A nanobody against a bacterial GIY-YIG domain-containing protein

Target, a bacterial GIY-YIG domain-containing protein: MNKGLYILKIRLKEGQEIAVGALGSAYFPSGLYVYVGSAQKGLKARIKRHLARHKRLFWHIDYLLEKAEVIGIESLAGSKEKECVLSQKFCHSGGKVVMKGFGASDCSCPTHLYYLGHPSSE

Starting nanobody, numbered sequentially along the chain: QVQLVESGGGLVQAGGSLRLSCAASRRSYGITAMAWFRQAPGKEREFVAKIGLLSGITTYGDSVKGRFTISRDNAEYLVYLQMDSLKPEDTAVYYCAAGNISSDDVGESDFAYWGQGTQVTVSS

Predicted complex (target, then binder):
């Protein structure tokens, strides 16, 4: 049984409008995203649920994952307070906010989902 | 198919230093961790060091803490192992490994891709 932080690396193949529960709709460009989350209990089960094809739509990330694919996962030790610190790393590394409040209902971070753009071929 | 290529192994005297490199053969956007393992003759393969490619967080095996440093080149999927204060006990084949799932438990099962290994020999 695990407690900790996780980062999902996500690929959206085609840019599209996505409705995200009560947050409303926004345009999500194609490319790579990172999502930062945490679990107080059952970290492995939480990650497994994010990978499942058939699930109830509950978290904001569930709506994106109907359209996109998790292509990489990193989990690490840390408290919930470190979730926002880890999320802000991607902002400072040039990640773009597509939807404010995504995954951030209980902290002051603007978002826990960052758009990284297309994989560079040049 | 991701292929990993190690380099930098060789013969060194005790107390010396070596730097190992590991490069992925192609763009691997799903890889989230790279690691070094080593295997001495007659022994089980043991974890040496890991770096999370998203977080930058490093983890070390107890026998190498304070002497070895894992690092990365952001642009190239290149990972390095700087080995200082080498001891004869560090003599082993060193393997680079990579995976798209990374956890605190630094078991071999987290890593789907493995290099062929590079020999490090530390003479007394």
């Amino acid at each position: 049984m695990n407690k900790g932080l996780y980062i999902l690396k996500i690929r959206l193949k085609e840019g599209q409008e996505i409705a995200v529960g009560a947050l409303g709709s926004a345009y999500f460009p194609s490319g790579l995203y990172v999502y930062v989350g945490s679990a107080q209990k059952g970290l492995k089960a939480r990650i497994k649920r994010h990978l499942a094809r058939h699930k109830r739509l509950f978290w904001h990330i569930d709506y994106l994952l109907e359209k996109a694919e998790v292509i990489g996962i990193e989990s690490l030790a840390g408290s919930k307070e470190k979730e926002c610190v880890l999320s802000q790393k991607f902002c400072h590394s040039g990640g773009k906010v597509v939807m404010k409040g995504f995954g951030a209902s209980d902290c002051s971070c603007p978002t826990h989902l960052y758009y990284l753009g297309h994989p560079s071929s040049e | 198919q991701v292929q990993l290529v190690e380099s930098g192994g060789g013969l060194v005297q005790a107390g010396g230093s070596l730097r190992l490199s590991c490069a992925a053969s192609r763009r691997s956007y799903g890889i989230t961790a790279m690691a070094w393992f080593r295997q001495a003759p007659g022994k089980e393969r043991e974890f040496v060091a890991k770096i999370g490619l998203l977080s930058g967080i490093t983890t070390y095996g107890d026998s190498v803490k304070g002497r070895f440093t894992i690092s990365r080149d952001n642009a190239e999927y290149l990972v390095y192992l700087q080995m200082d204060s080498l001891k004869p006990e560090d003599t082993a084949v060193y393997y680079c490994a990579a995976g798209n799932i990374s956890s605190d438990d630094v078991g071999e099962s987290d890593f789907a891709y493995w290099g062929q290994g590079t020999q490090v020999t530390v003479s007394s």

All structures and binding effects described here are computed predictions, and none comes from a laboratory measurement.

Round 1 tests G52K in CDR2, where the binder's Gly52 just grazes target Glu74. Predicted target engagement falls sharply relative to the starting design, which remains the current lead. The variant has no reliable pose. Lysine could in principle pair with the glutamate, but there may be no room for a long side chain here.

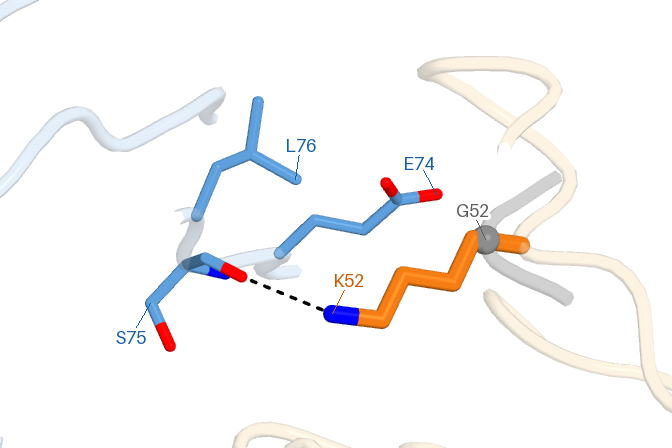
G52K near target Glu74, Ser75 and Leu76, with the old side chain in gray, the new one in orange and target residues in blue. Dashes in these pictures mark polar contacts in a single prediction; only those that persist from model to model count as bonds in the text.

Round 2 tries G52F/S55T. Alongside Gly52's light contact, the binder's Ser55 hydrogen-bonds to target Glu74 through both backbone and side chain. This variant is predicted to bind far worse and is dropped. Again no dependable pose emerges. Crowding at position 52 would fit both rounds, though Thr55 may share the blame.

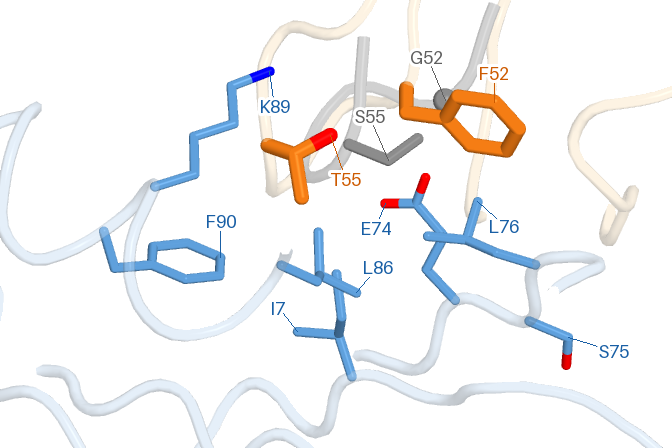
G52F/S55T with nearby target residues, including Glu74, Leu76, Lys89 and Phe90.

Round 3 makes I57L/S103T. Ile57 in CDR2 rests against target Leu76, and Ser103 in CDR3 brushes target Ser75. Against the current lead, the predicted advantage goes to the variant, and both mutations are carried forward. Leu57 and Thr103 touch the same partners as before. Leucine may fit the neighboring hydrophobic side chain better, but the contacts neither explain the gain nor show which mutation supplies it.

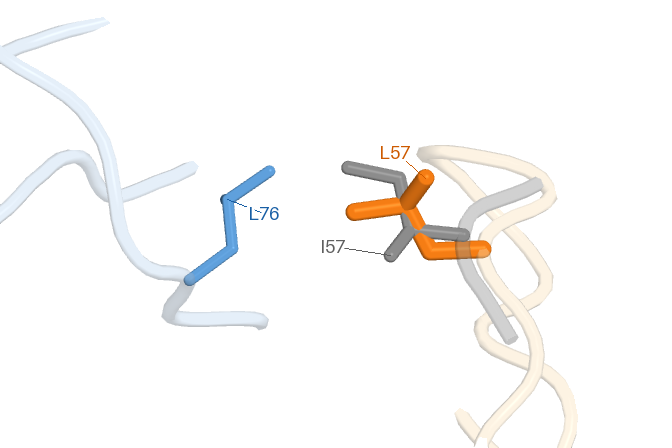
I57L beside target Leu76.

Round 4 is T32S/I101T. Thr32 in CDR1 lies against target Gly72 and Ile73 and hydrogen-bonds to the Ile73 backbone, while Ile101 in CDR3 also packs against Ile73. The pair is predicted to impair binding and is not kept. Ser32 retains the hydrogen bond but now leans on target Glu74, and Thr101 has no lasting contact. The pose shifts, and the binder's Tyr29 loses target Lys9 and Pro119, although its framework Glu76 gains a salt bridge to Lys9. Both mutations remove nonpolar carbon, so thinner packing around Ile73 is a plausible cause.

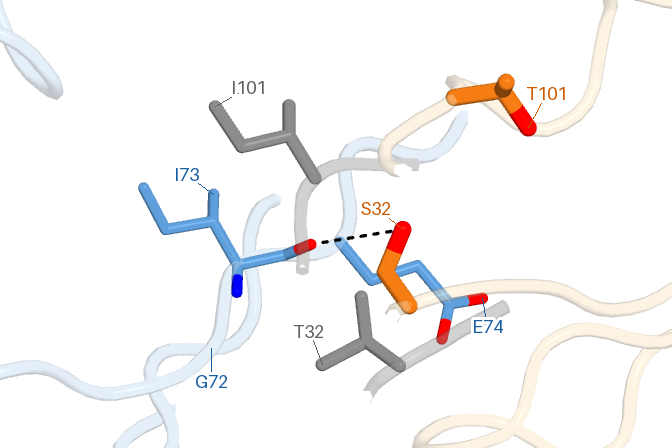
T32S/I101T beside target Gly72, Ile73 and Glu74.

Round 5 brings G99V/T103D to CDR3. Gly99 has no persistent target contact, and Thr103 only skims target Ser75. Introduced together, they improve predicted binding, and the variant becomes the current lead. Val99 still makes no steady contact, while Asp103 lightly touches target Lys44 and Ser75. Elsewhere the binder's Arg26 meets target Ser121, Thr32 reaches target Glu74, and framework Glu76 forms a salt bridge with target Lys9, though Asn100 and Ser102 give up some contact. Valine may stiffen the loop and aspartate may suit the nearby positive charge, but their effects cannot be separated.

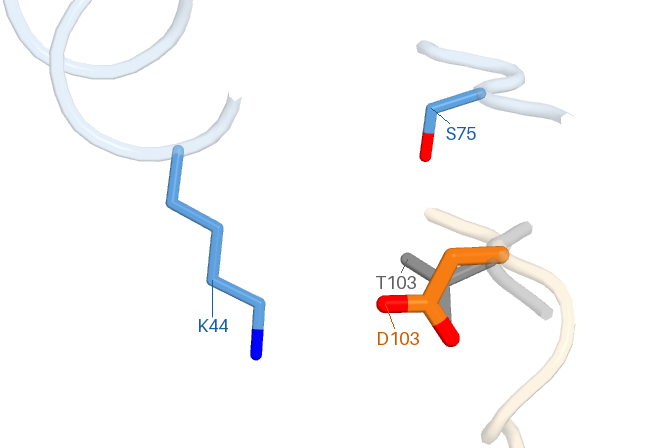
T103D near target Lys44 and Ser75.

Round 6 tests S102L. The binder's Ser102 forms backbone-to-backbone hydrogen bonds with target Ile73 and Ser75, much as neighboring strands do in a sheet. Modelled engagement is reduced relative to the current lead, so serine stays. Leu102 preserves those bonds and adds packing against target Glu74, and the binder's Asp105 gains a salt bridge to target Lys44. However, Thr32 loses Glu74, Arg26 loses target Ser121, and Leu54 trades target Phe90 for Lys9. The bulkier side chain may unsettle its neighbors by more than its own contact is worth.

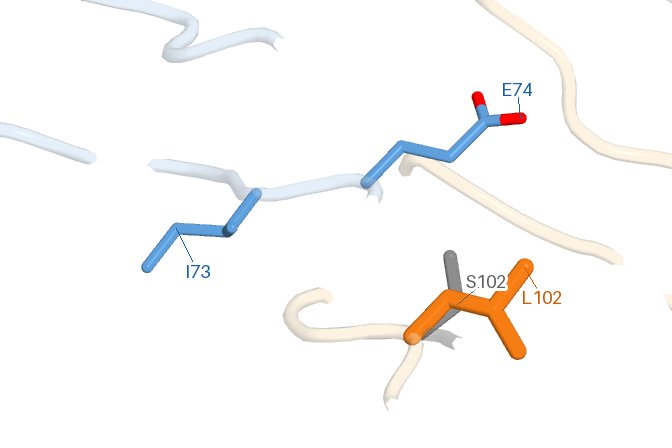
S102L beside target Ile73 and Glu74.

Round 7 makes I101S, replacing the binder's isoleucine that packs against target Ile73. The resulting interface is predicted to bind worse, and the mutation is discarded. Ser101 hardly reaches Ile73, and the Arg26, Thr32 and Leu54 contacts change as in round 6. Since threonine also lost this packing in round 4, the position probably needs a sizeable hydrophobic side chain.

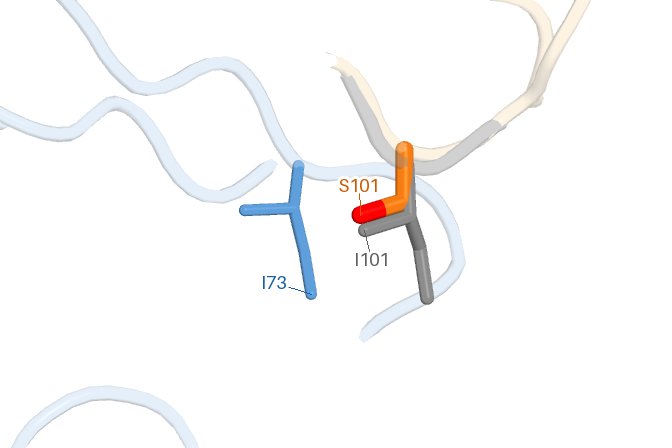
I101S beside target Ile73.

Round 8 tries L53F/D103K. Leu53 in CDR2 grazes target Glu74, and Asp103 sits lightly against target Lys44 and Ser75. The prediction favors the current lead by a wide margin. Phe53 makes no more contact than leucine did, and the pose shifts, with Lys103 ending up close to target Arg53. The salt bridge from the binder's Glu76 to target Lys9 disappears. Putting a positive charge near basic target residues is a likely cause, though the phenylalanine may contribute.

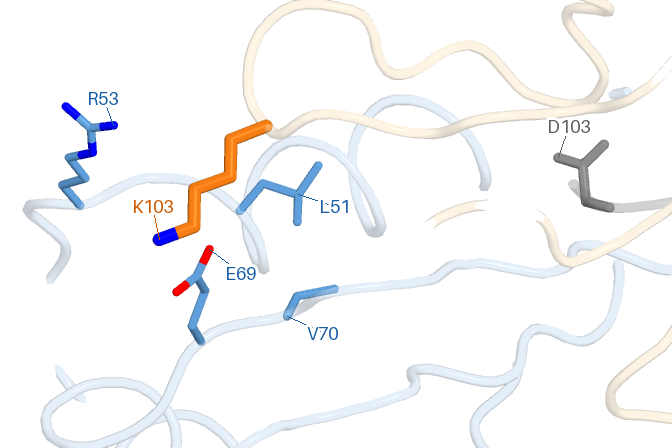
D103K near target Leu51, Arg53, Glu69 and Val70, with the old binder laid onto the new pose.

Round 9 tests T32L. The binder's Thr32 now lies along target Gly72, Ile73 and Glu74, still hydrogen-bonded to the Ile73 backbone. The mutation is predicted to impair binding severely and is not kept. No trustworthy pose is found. Leucine has no hydroxyl for that hydrogen bond and is probably too large to sit so close to the target strand.

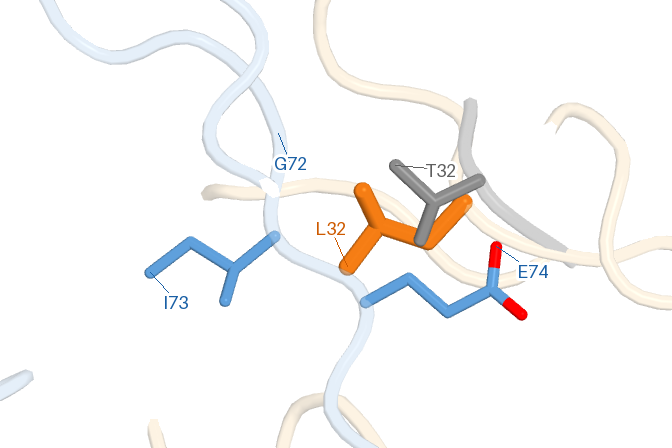
T32L beside target Gly72, Ile73 and Glu74, with the variant laid onto the earlier design's pose.

Round 10 combines G56N/S102I. Gly56 in CDR2 just reaches target Lys89, and Ser102 pairs with the backbone of target Ile73 and Ser75. In this binder, the combination greatly weakens predicted binding and is dropped. Asn56 holds no steady contact. Ile102 packs against target Glu74 and keeps its bond to Ile73, but loses Ser75. Together with round 6, this suggests that hydrophobic bulk suits position 102 poorly, although removing a flexible glycine could account for part of the loss.

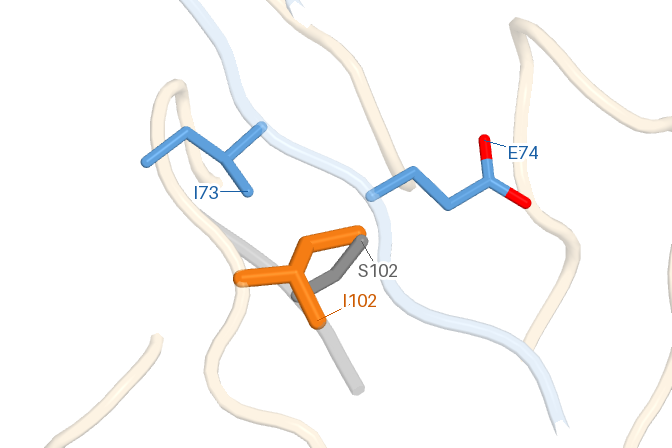
S102I beside target Ile73 and Glu74.

Round 11 makes T32E, again replacing the binder's threonine that lies along target Gly72 to Glu74. Computed engagement is far below that of the current lead, so threonine stays. The variant settles into no reliable pose. Glutamate would bring a negative charge near Glu74, but uncharged leucine also fares very badly, so excess size is the simpler shared explanation.

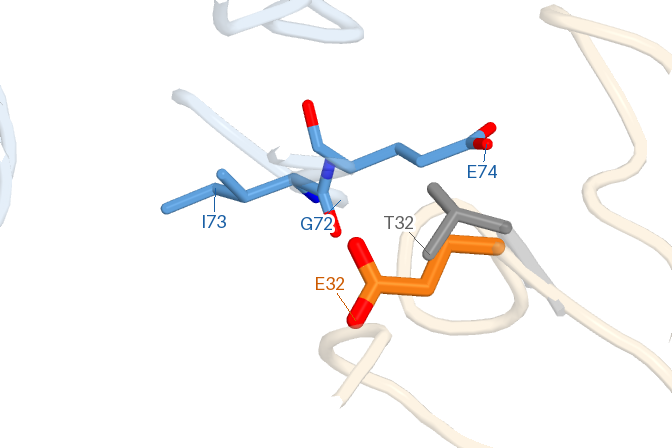
T32E beside target Gly72, Ile73 and Glu74, with the variant laid onto the earlier design's pose.

Round 12 tries L54F/S55E in CDR2. Leu54 nestles against target Ile7, Glu74 and Phe90. Both it and Ser55 hydrogen-bond to Glu74, and the Ser55 backbone also bonds to target Lys89. This variant is expected to bind far worse and is discarded. With no dependable pose, the cause is uncertain. Phenylalanine may overfill the leucine's site, and Glu55 would put a like charge where serine donated a hydrogen bond to Glu74.

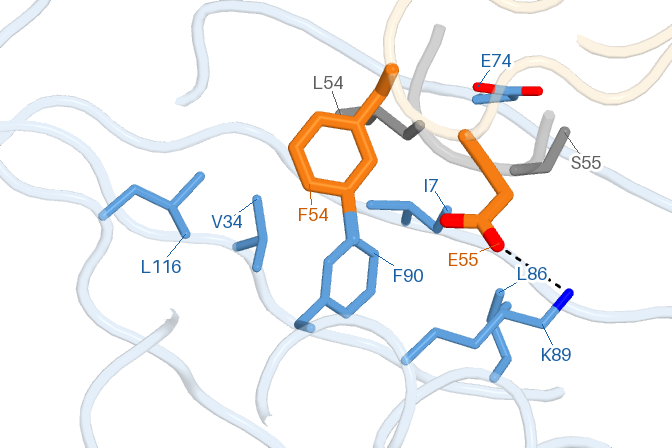
L54F/S55E among target residues including Ile7, Val34, Glu74, Lys89 and Phe90.

Round 13 tests N100Q in CDR3, where Asn100 makes a backbone-to-backbone hydrogen bond with target Ile73. The predicted advantage lies with the current lead, which keeps its asparagine. Gln100 preserves the bond, and the only contact lost is between the binder's Leu54 and target Phe90. The contacts do not clearly explain the result.

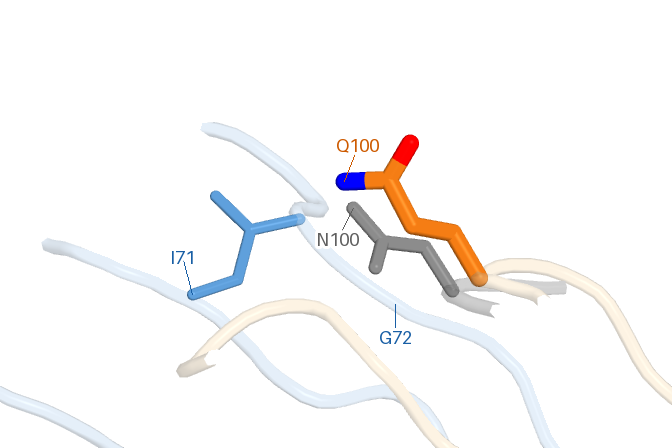
N100Q near target Ile71 and Gly72.

Round 14 makes D105S, at a CDR3 position with no steady target contact in the current lead. The mutation improves predicted binding and is carried forward. Ser105 also stays clear of the target, while the binder's Leu54 exchanges target Phe90 for Lys9. That exchange also occurs in weaker variants, so it does not account for the gain. One possibility is that removing a charge next to the binder's Asp103 and Asp104 eases repulsion within the loop.

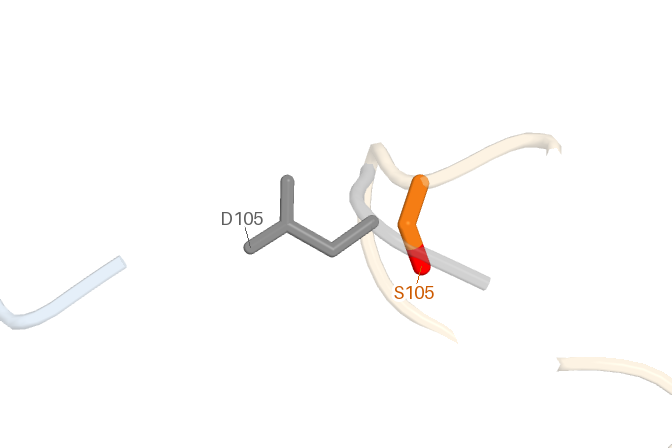
D105S, with no target residue close enough to be drawn.

Round 15 combines L54I/L57G in CDR2. Leu54 packs against target Ile7, Lys9 and Glu74, and Leu57 covers target Leu76. These mutations lower predicted binding and are not kept. Ile54 holds the leucine's contacts and adds target Phe90, but Gly57 no longer touches Leu76, and the binder's Ser55 loses its bond to target Lys89. The missing hydrophobic contact at position 57 is the likelier cause, though neither mutation is tested alone.

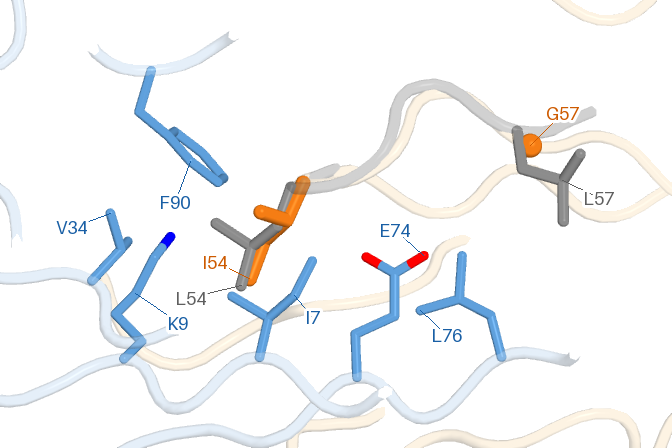
L54I/L57G among target Ile7, Lys9, Val34, Glu74, Leu76 and Phe90.

The best design is the lead from round 14, carrying I57L/G99V/S103D/D105S. It has a confidently modelled interface and is predicted to bind far better than the starting nanobody.

Final sequence: QVQLVESGGGLVQAGGSLRLSCAASRRSYGITAMAWFRQAPGKEREFVAKIGLLSGLTTYGDSVKGRFTISRDNAEYLVYLQMDSLKPEDTAVYYCAAVNISDDSVGESDFAYWGQGTQVTVSS

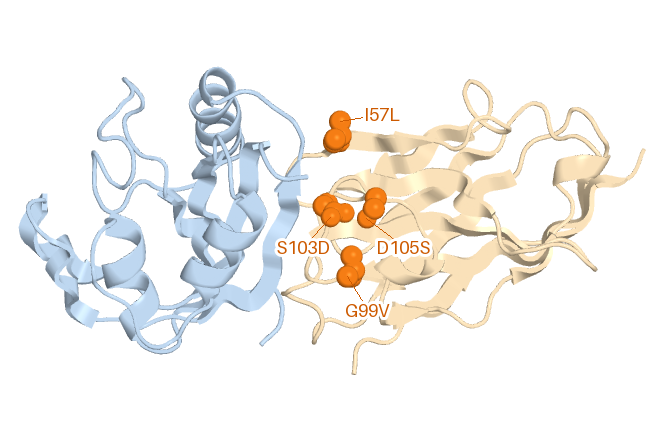
The whole final complex, with the target in pale blue, the binder in pale orange and side chains that differ from the start as orange spheres.

The predictions favor a binder that lies closely along the target strand from Ile71 to Leu76. In CDR3, Asn100 and Ser102 pair with its backbone, and hydrophobic Ile101 packs against target Ile73. In CDR1, compact Thr32 supplies both packing and a hydroxyl. In CDR2, Leu54 sits against target Ile7, Ser55 hydrogen-bonds to target Glu74, and Leu57 covers target Leu76. Around this core, the binder's Tyr29 and Glu76 hold target Lys9, and Arg26 reaches target Ser121.

The predictions disfavor larger side chains at binder positions 32, 52, 100 and 102, and small polar ones at 101. On the weaker evidence of paired mutations, they also disfavor a positive charge at 103, glycine at 57, and phenylalanine at 54 combined with glutamate at 55. They favor leaving the core largely intact and varying its surroundings, as with Val99, Asp103 and Ser105, all of which touch the target lightly or not at all.